# Mutations in a minibinder against the co-chaperone JAC1

The target is the mitochondrial J-type co-chaperone JAC1 from Saccharomycetaceae.

Target sequence: MLKYLVQRRFTSTFYELFPKTFPKKLPIWTIDQSRLRKEYRQLQAQHHPDMAQQGSEQSSTLNQAYHTLKDPLRRSQYMLKLLRNIDLTQEQTSNEVTTSDPQLLLKVLDIHDELSQMDDEAGVKLLEKQNKERIQDIEAQLGQCYNDKDYAAAVKLTVELKYWYNLAKAFKDWAPGKQLEMNH

Starting binder sequence: QEELTEEEEEEFQRNMQIAASFLNNSGDEDEDEGDGDEDEGEREKDRPLFRSLARKLRSFLERRRARR

Predicted complex (target, then binder):
């Protein structure tokens, strides 16, 4: 199965753009963030012929690859597209997964409702901390899913993770500013 | 396990899809339902819809559970 999937993918992947960080050029969950960032900066600083047009198309592809691989949600979506041809960035596809899990939707709706009732920064900070712990737990479970090749579980966890990422963004939006450490 | 009527299942699936789409778009977006907000932030403008959707979904799940 894995050999067949690799042979069917003749198109370059984002992993192939960072050969120092991913010497095996295969999709993996675990990322050395420091090495990826260093290699990304090195490649962006170089004006090679394959990055030399007006600079915009090659630089844009490299930016997309870096921001996709560095972010666990985007990385999981990308891996599932590569490994299973499942595009969870499409709302209809994601909703098909979600409509089989009404308990998740209720939980997410209830937390949004609770947030909408809060007026104090301390209360929002507590909910944000709880949400960060939830996100970390799911990201650890995703790592295990990819190690075990349990892609059905990875699909469900990735859809759930997006809801918690959106909730995390909601916590930040009424304190306007840049996202914390995920930008540059 | 008793089956829901076809009409009840269709309504439930519609509400599930509405909730899923709404939550996927509830981030930093300019939503139509957000215009009359007096408190501040998107959370206050979306409060009645979160609660209404949660109530509809919860009622459906309670009906399914009660058939046991």
């Amino acid at each position: 199965m894995l050999k067949y999937l690799v042979q069917r993918r003749f198109t370059s992947t984002f992993y192939e753009l960072f050969p120092k960080t991913f010497p095996k050029k295969l999709p993996i969950w675990t990322i050395d963030q420091s090495r990826l960032r260093k290699e990304y900066r090195q490649l962006q600083a170089q004006h090679h012929p394959d990055m030399a047009q007006q600079g915009s198309e090659q630089s844009s592809t490299l930016n997309q690859a870096y921001h996709t691989l560095k972010d666990p949600l985007r990385r999981s979506q990308y891996m599932l597209k590569l490994l299973r041809n499942i595009d969870l960035t499409q709302e209809q596809t994601s909703n098909e997964v979600t409509t089989s899990d009404p308990q998740l939707l209720l939980k997410v709706l209830d937390i949004h409702d609770e947030l909408s009732q809060m007026d104090d920064e301390a209360g929002v900070k507590l909910l944000e901390k709880q949400n960060k712990e939830r996100i970390q737990d799911i990201e650890a479970q995703l790592g295990q899913c990819y190690n075990d090749k349990d892609y059905a579980a990875a699909v469900k966890l990735t859809v759930e993770l997006k809801y918690w990422y959106n909730l995390a963004k909601a916590f930040k939006d009424w304190a306007p500013g840049k996202q914390l450490e995920m930008n540059h | 396990q008793e089956e829901l009527t076809e009409e009840e299942e269709e309504e439930f699936q519609r509400n599930m899809q509405i909730a899923a789409s709404f939550l996927n778009n509830s981030g930093d977006e300019d939503e139509d339902e957000g215009d009359g907000d007096e408190d501040e932030g998107e959370r206050e403008k979306d409060r009645p819809l979160f609660r209404s959707l949660a109530r509809k979904l919860r009622s459906f799940l309670e009906r399914r559970r009660a058939r046991r």

All structures and changes in binding described here are computed, and none is measured.

## 1. Q17T

Q17T leaves predicted affinity about the same as in the starting design. Q17, in the binder's first helix, only grazes target N95 and T99, and the shorter threonine does likewise. The starting design remains the best so far.

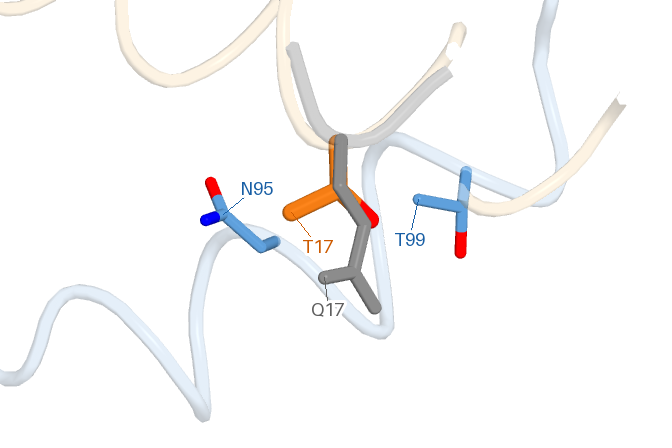
Q17T beside target N95 and T99, with the old side chain gray, the new one orange and target residues blue. Here and below, any dashes link polar atoms that lie close in one sampled model; the description keeps to bonds found in a majority of the models.

## 2. A20F, R43L, E44P and L53A

Together, A20F, R43L, E44P and L53A are disfavored by the calculation. In the first helix, A20 fits against target N95, T98 and L105, while the bulkier F20 loses L105. In the second helix, L53A gives up packing on target L109, and positions 43 and 44 have no lasting contact before or after.

The pose shifts: binder S21 loses its hydrogen bond to target E91, and binder N24 trades target Y163 for E91. Crowding at 20, lost packing at 53 and a proline within a helix could each contribute. None of the mutations is kept.

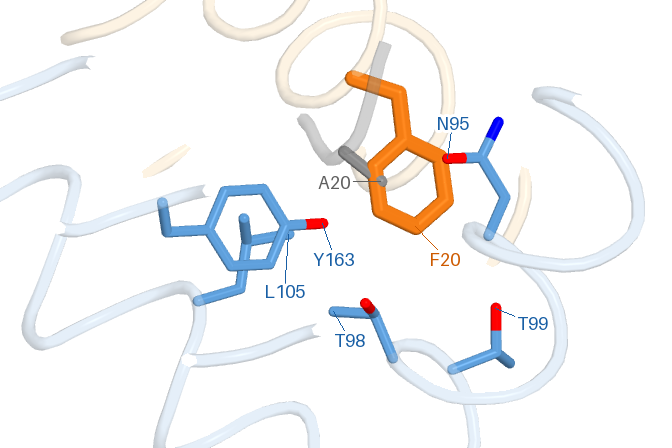
A20F with target N95, T98, T99, L105 and Y163.

## 3. R47H

The calculation is indifferent to R47H, which is not adopted. R47, in the second helix, rests on target S116 and hydrogen-bonds to its backbone. Histidine loses the bond but keeps the packing, and both it and binder E44 now touch target M182. The new contacts may offset the loss.

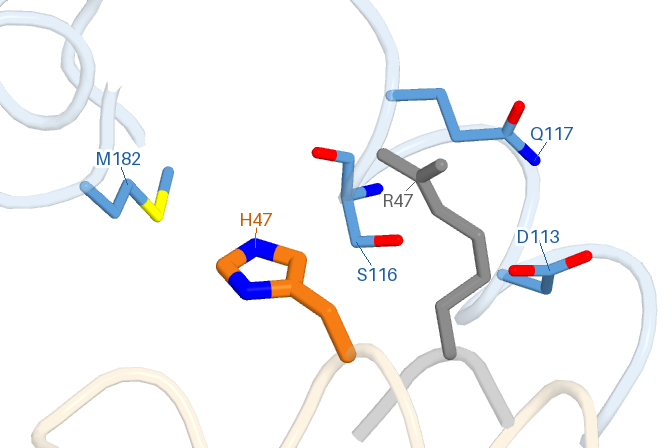
R47H with target D113, S116, Q117 and M182.

## 4. L23E, E44M and L53V

Predicted affinity is far lower with L23E, E44M and L53V, and the set is dropped. No reliable pose emerges, so only the old contacts can be read. L23, in the first helix, lies against target V108, L109, H112 and Y163, and its backbone hydrogen-bonds to N166. Placing a carboxylate in this largely nonpolar site is the likeliest cause, although it is not tested alone. L53V also shortens a side chain that meets target L109, whereas E44 has no stable contact to lose.

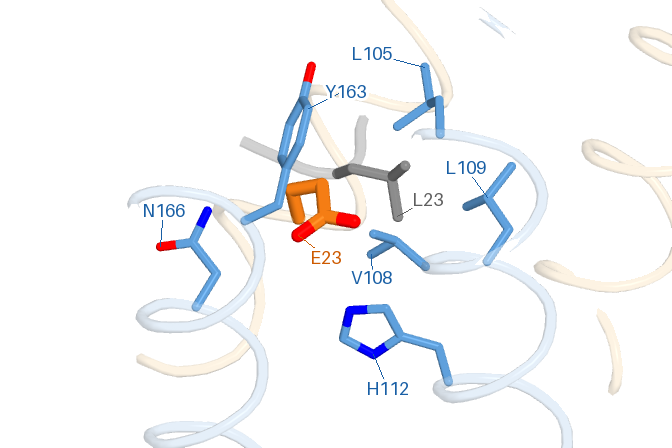
L23E with target L105, V108, L109, H112, Y163 and N166.

## 5. F50K

F50K is expected to hurt binding and is not kept. The ring of F50, in the second helix, lies against target H112 and D113. Lysine instead leans on target L109, which binder L53 no longer packs against. A flexible, charged side chain appears poorly suited here, and it forms no salt bridge with D113 in return.

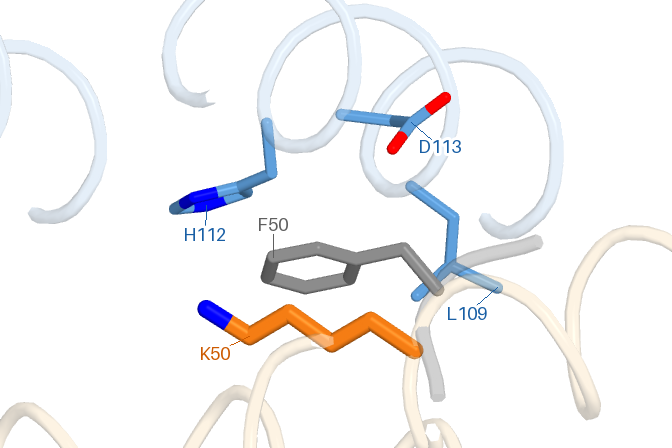
F50K with target L109, H112 and D113.

## 6. G27E

Predicted affinity is essentially unchanged by G27E. Neither residue at this binder loop position holds a contact with the target. Binder N24 gains packing on target K162 and a hydrogen bond to Y163, without evident benefit, and the starting design stays the best so far.

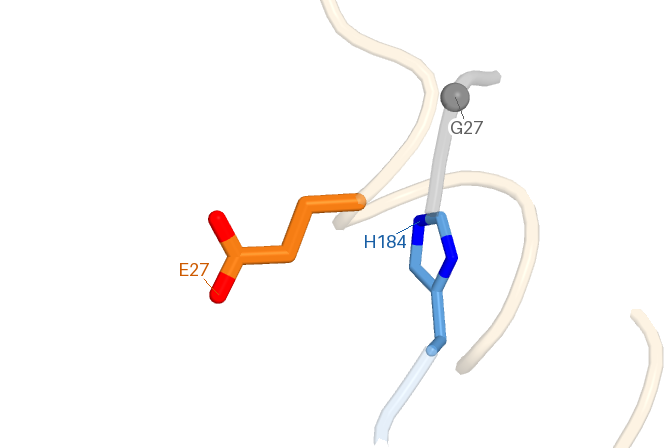
G27E with target H184, the old binder laid onto the new pose.

## 7. A19G, S21R, N24L and E40A

The calculation favors the combination of A19G, S21R, N24L and E40A. In the first helix, R21 replaces the serine's hydrogen bond to target E91 with a salt bridge and packing. L24 gives up the asparagine's hydrogen bond to target N95, keeps Y163, adds K162 and makes a backbone hydrogen bond to N166. Position 19 remains marginal, and loop position 40 makes no steady contact. Binder M16 and L57 also gain packing on target T98 and L105, respectively.

Charge pairing at 21 and nonpolar contact at 24 are plausible contributors, but their effects cannot be separated. All four mutations enter the new best design so far.

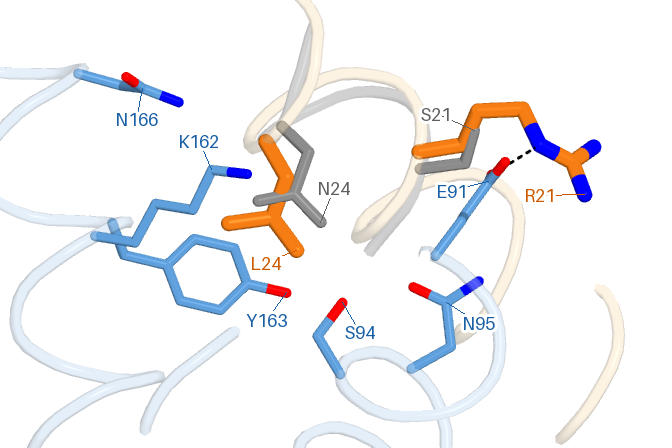
N24L and S21R with target E91, S94, N95, K162, Y163 and N166.

## 8. L24W, F50K and L57I

With L24W, F50K and L57I, predicted affinity is higher than in design 7. Tryptophan keeps target K162, leaves Y163 and N166, and spreads across T89, Q90, E91 and S94, where a loop meets a helix. K50 only brushes the target, and I57 retains target L106 while losing close packing on L105. Binder F22 gains target L109 and H112, and binder L23 gains L105. Binder R21 loses its salt bridge to target E91, and binder M16 its contact with T98.

Because F50K alone is disfavored in design 5, the broad indole ring is the more likely source of the gain. All three mutations are carried forward.

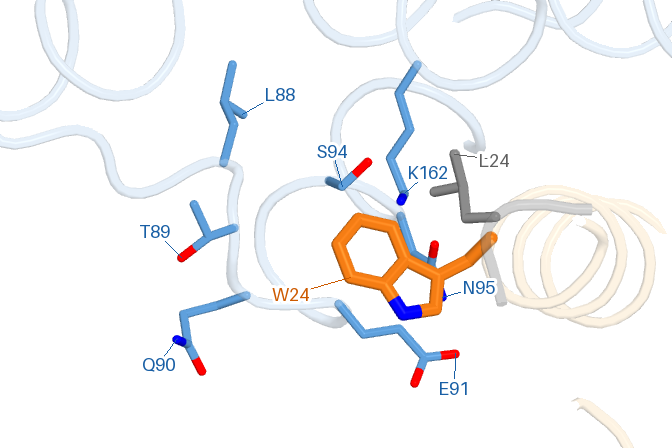
L24W with target L88, T89, Q90, E91, S94, N95 and K162.

## 9. M16L

M16L is expected neither to help nor to hurt. Leucine covers target T99, P102 and L105 from the first helix just as methionine does, suggesting that either hydrophobic side chain serves. Design 8 remains the best so far.

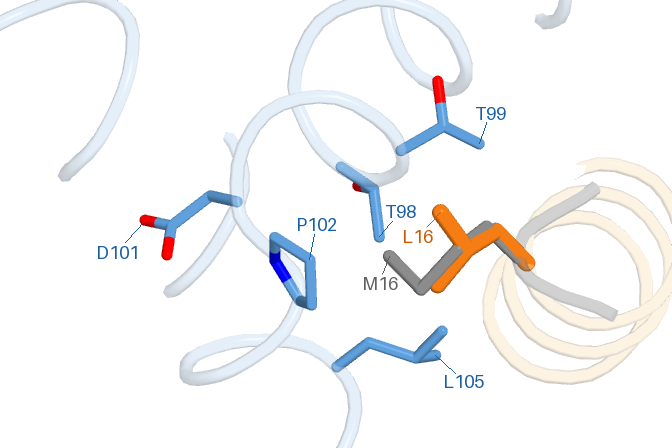
M16L with target T98, T99, D101, P102 and L105.

## 10. W24R, G27R, R51H and R58S

W24R, G27R, R51H and R58S are strongly disfavored by the calculation. R24 still meets target E91 and S94 and hydrogen-bonds to the T89 backbone, but loses the ring's packing on T89, Q90 and K162. R27 only skims the target, and binder S26 loses its hydrogen bond to target N166.

In the second helix, H51 exchanges a salt bridge with target D113 for hydrogen bonds to D113 and Q117. S58 still touches target L106 but loses the salt bridge with D110. Removing both charge pairs along with the tryptophan probably outweighs the new contacts, and the set is discarded.

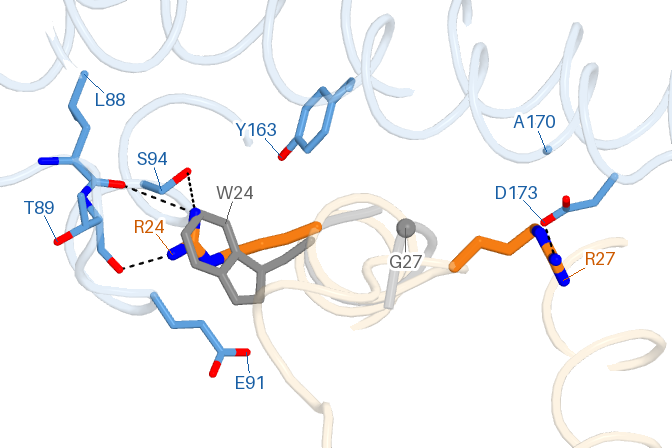
W24R and G27R with target L88, T89, E91, S94, Y163, A170 and D173.

## 11. D30P

D30P makes no clear difference to predicted affinity and is not adopted. Neither aspartate nor proline settles against the target, so this part of the binder loop seems tolerant of losing both charge and flexibility.

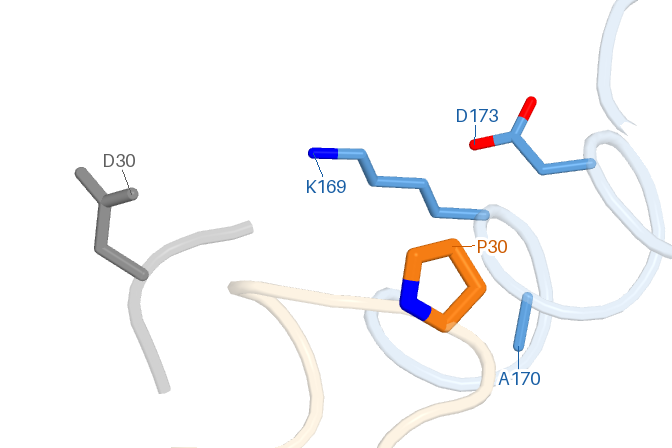
D30P with target K169, A170 and D173, the old binder laid onto the new pose.

## 12. Q17D, W24H and R51K

Predicted affinity with Q17D, W24H and R51K is level with that of design 8. D17 loosens the contact with target T99, the smaller ring of H24 retains only target E91 and K162, and K51 loses the salt bridge with target D113. Meanwhile, binder L23 gains packing on target L109, and binder N25 hydrogen-bonds to target E91.

These gains may compensate. In this combination, at least, neither tryptophan nor the D113 salt bridge is indispensable. Design 8 is retained.

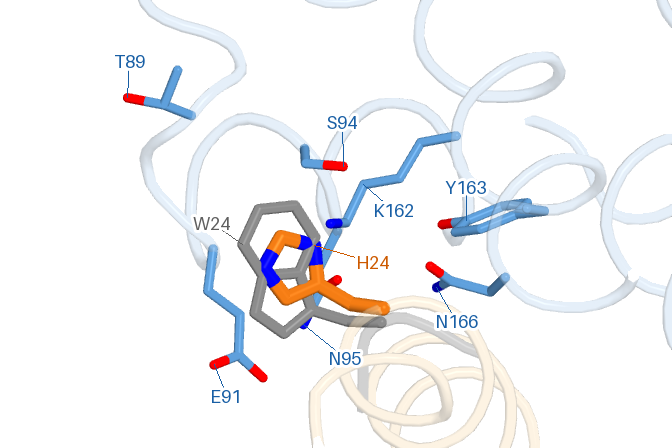
W24H with target T89, E91, S94, N95, K162, Y163 and N166.

## 13. M16L, W24L and S26V

M16L, W24L and S26V are expected to hurt binding severely, and none is kept. L16 preserves the methionine's contacts. L24 returns to target K162, Y163 and N166, vacating the surface from T89 to S94. At the end of the first helix, V26 replaces a hydrogen bond to target N166 with packing on H112, a contact that binder F22 loses.

The salt bridge from binder R21 to target E91 returns, and binder L23 packs more widely, but neither rescues the design. Since M16L alone is neutral, suspicion falls on positions 24 and 26.

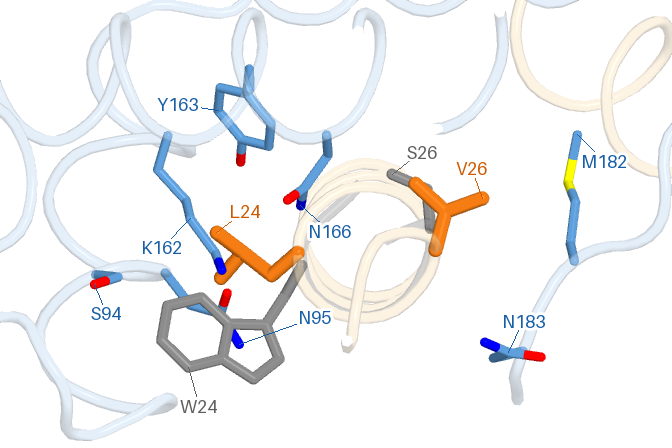
W24L and S26V with target S94, N95, K162, Y163, N166, M182 and N183.

## 14. K50A

K50A raises predicted affinity above that of design 8 and gives the new best design so far. Lysine lightly touches target L109, H112 and S116, and alanine is similarly marginal at L109, H112 and D113, so the contacts do not explain the gain. Consistent with design 5, lysine may simply be a liability here. Alanine also favors helix formation and has no charge to desolvate.

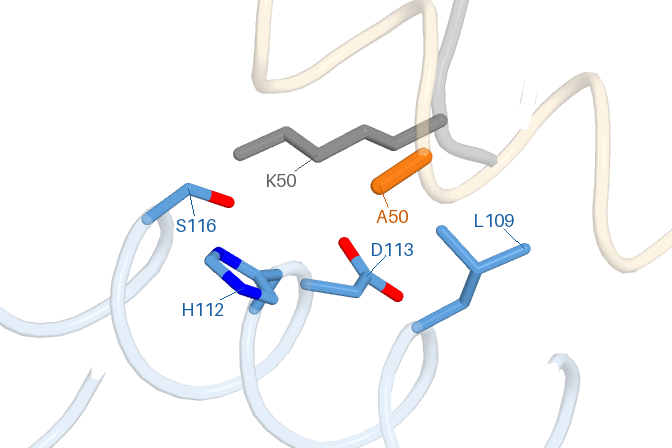
K50A with target L109, H112, D113 and S116.

## 15. M16L, W24L and D30P

Relative to design 14, predicted affinity is lower with M16L, W24L and D30P. L16 again matches methionine, and P30 has no lasting contact. L24 again trades target T89, Q90, E91 and S94 for Y163 and a backbone hydrogen bond to N166. M16L and D30P are each neutral when made in design 8, which points to the loss of the ring. The mutations are not kept.

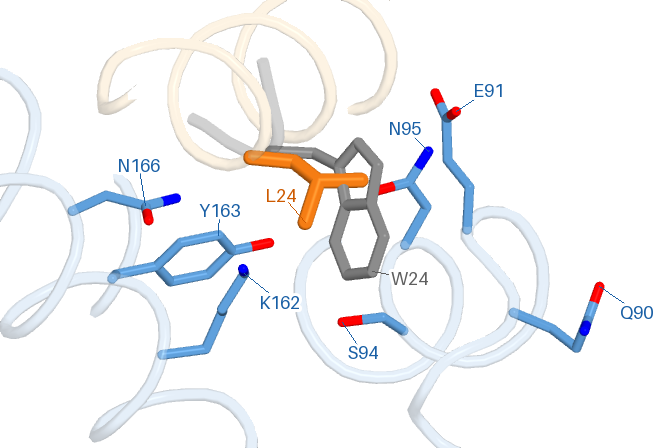
W24L with target Q90, E91, S94, N95, K162, Y163 and N166.

## The best design and what the target prefers

Design 14 is the best overall, with a confidently modelled interface and a predicted affinity far higher than at the start. It carries A19G, S21R, N24W, E40A, F50A and L57I.

Final binder sequence: QEELTEEEEEEFQRNMQIGARFLWNSGDEDEDEGDGDEDAGEREKDRPLARSLARKIRSFLERRRARR

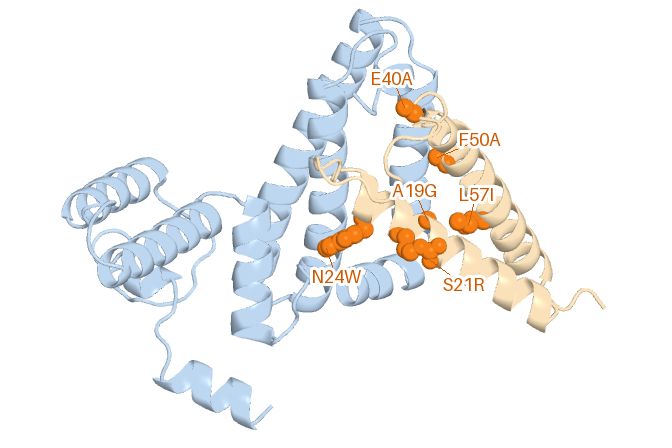
The final complex, with the target pale blue, the binder pale orange and side chains that differ from the start as orange spheres.

The predictions favor nonpolar coverage of target P102, L105, L106, V108 and L109, supplied by binder F12, M16, F22, L23, A54, I57 and L61. Position 16 accepts methionine or leucine. At binder position 24, they favor an aromatic ring against target E91 and K162, with tryptophan also covering T89, Q90 and S94. Binder R51 and R58 complement target D113 and D110, though neither is tested alone. At binder position 50, both alanine and phenylalanine fare better than lysine.

Beyond that lysine, the predictions argue against returning to leucine at 24 and, on the evidence of combined mutations only, against charge at 23, bulk at 20, losing the hydrogen bond from 26, and removing both arginines at 51 and 58. The single mutations tried at binder positions 17, 27, 30 and 47 make little predicted difference.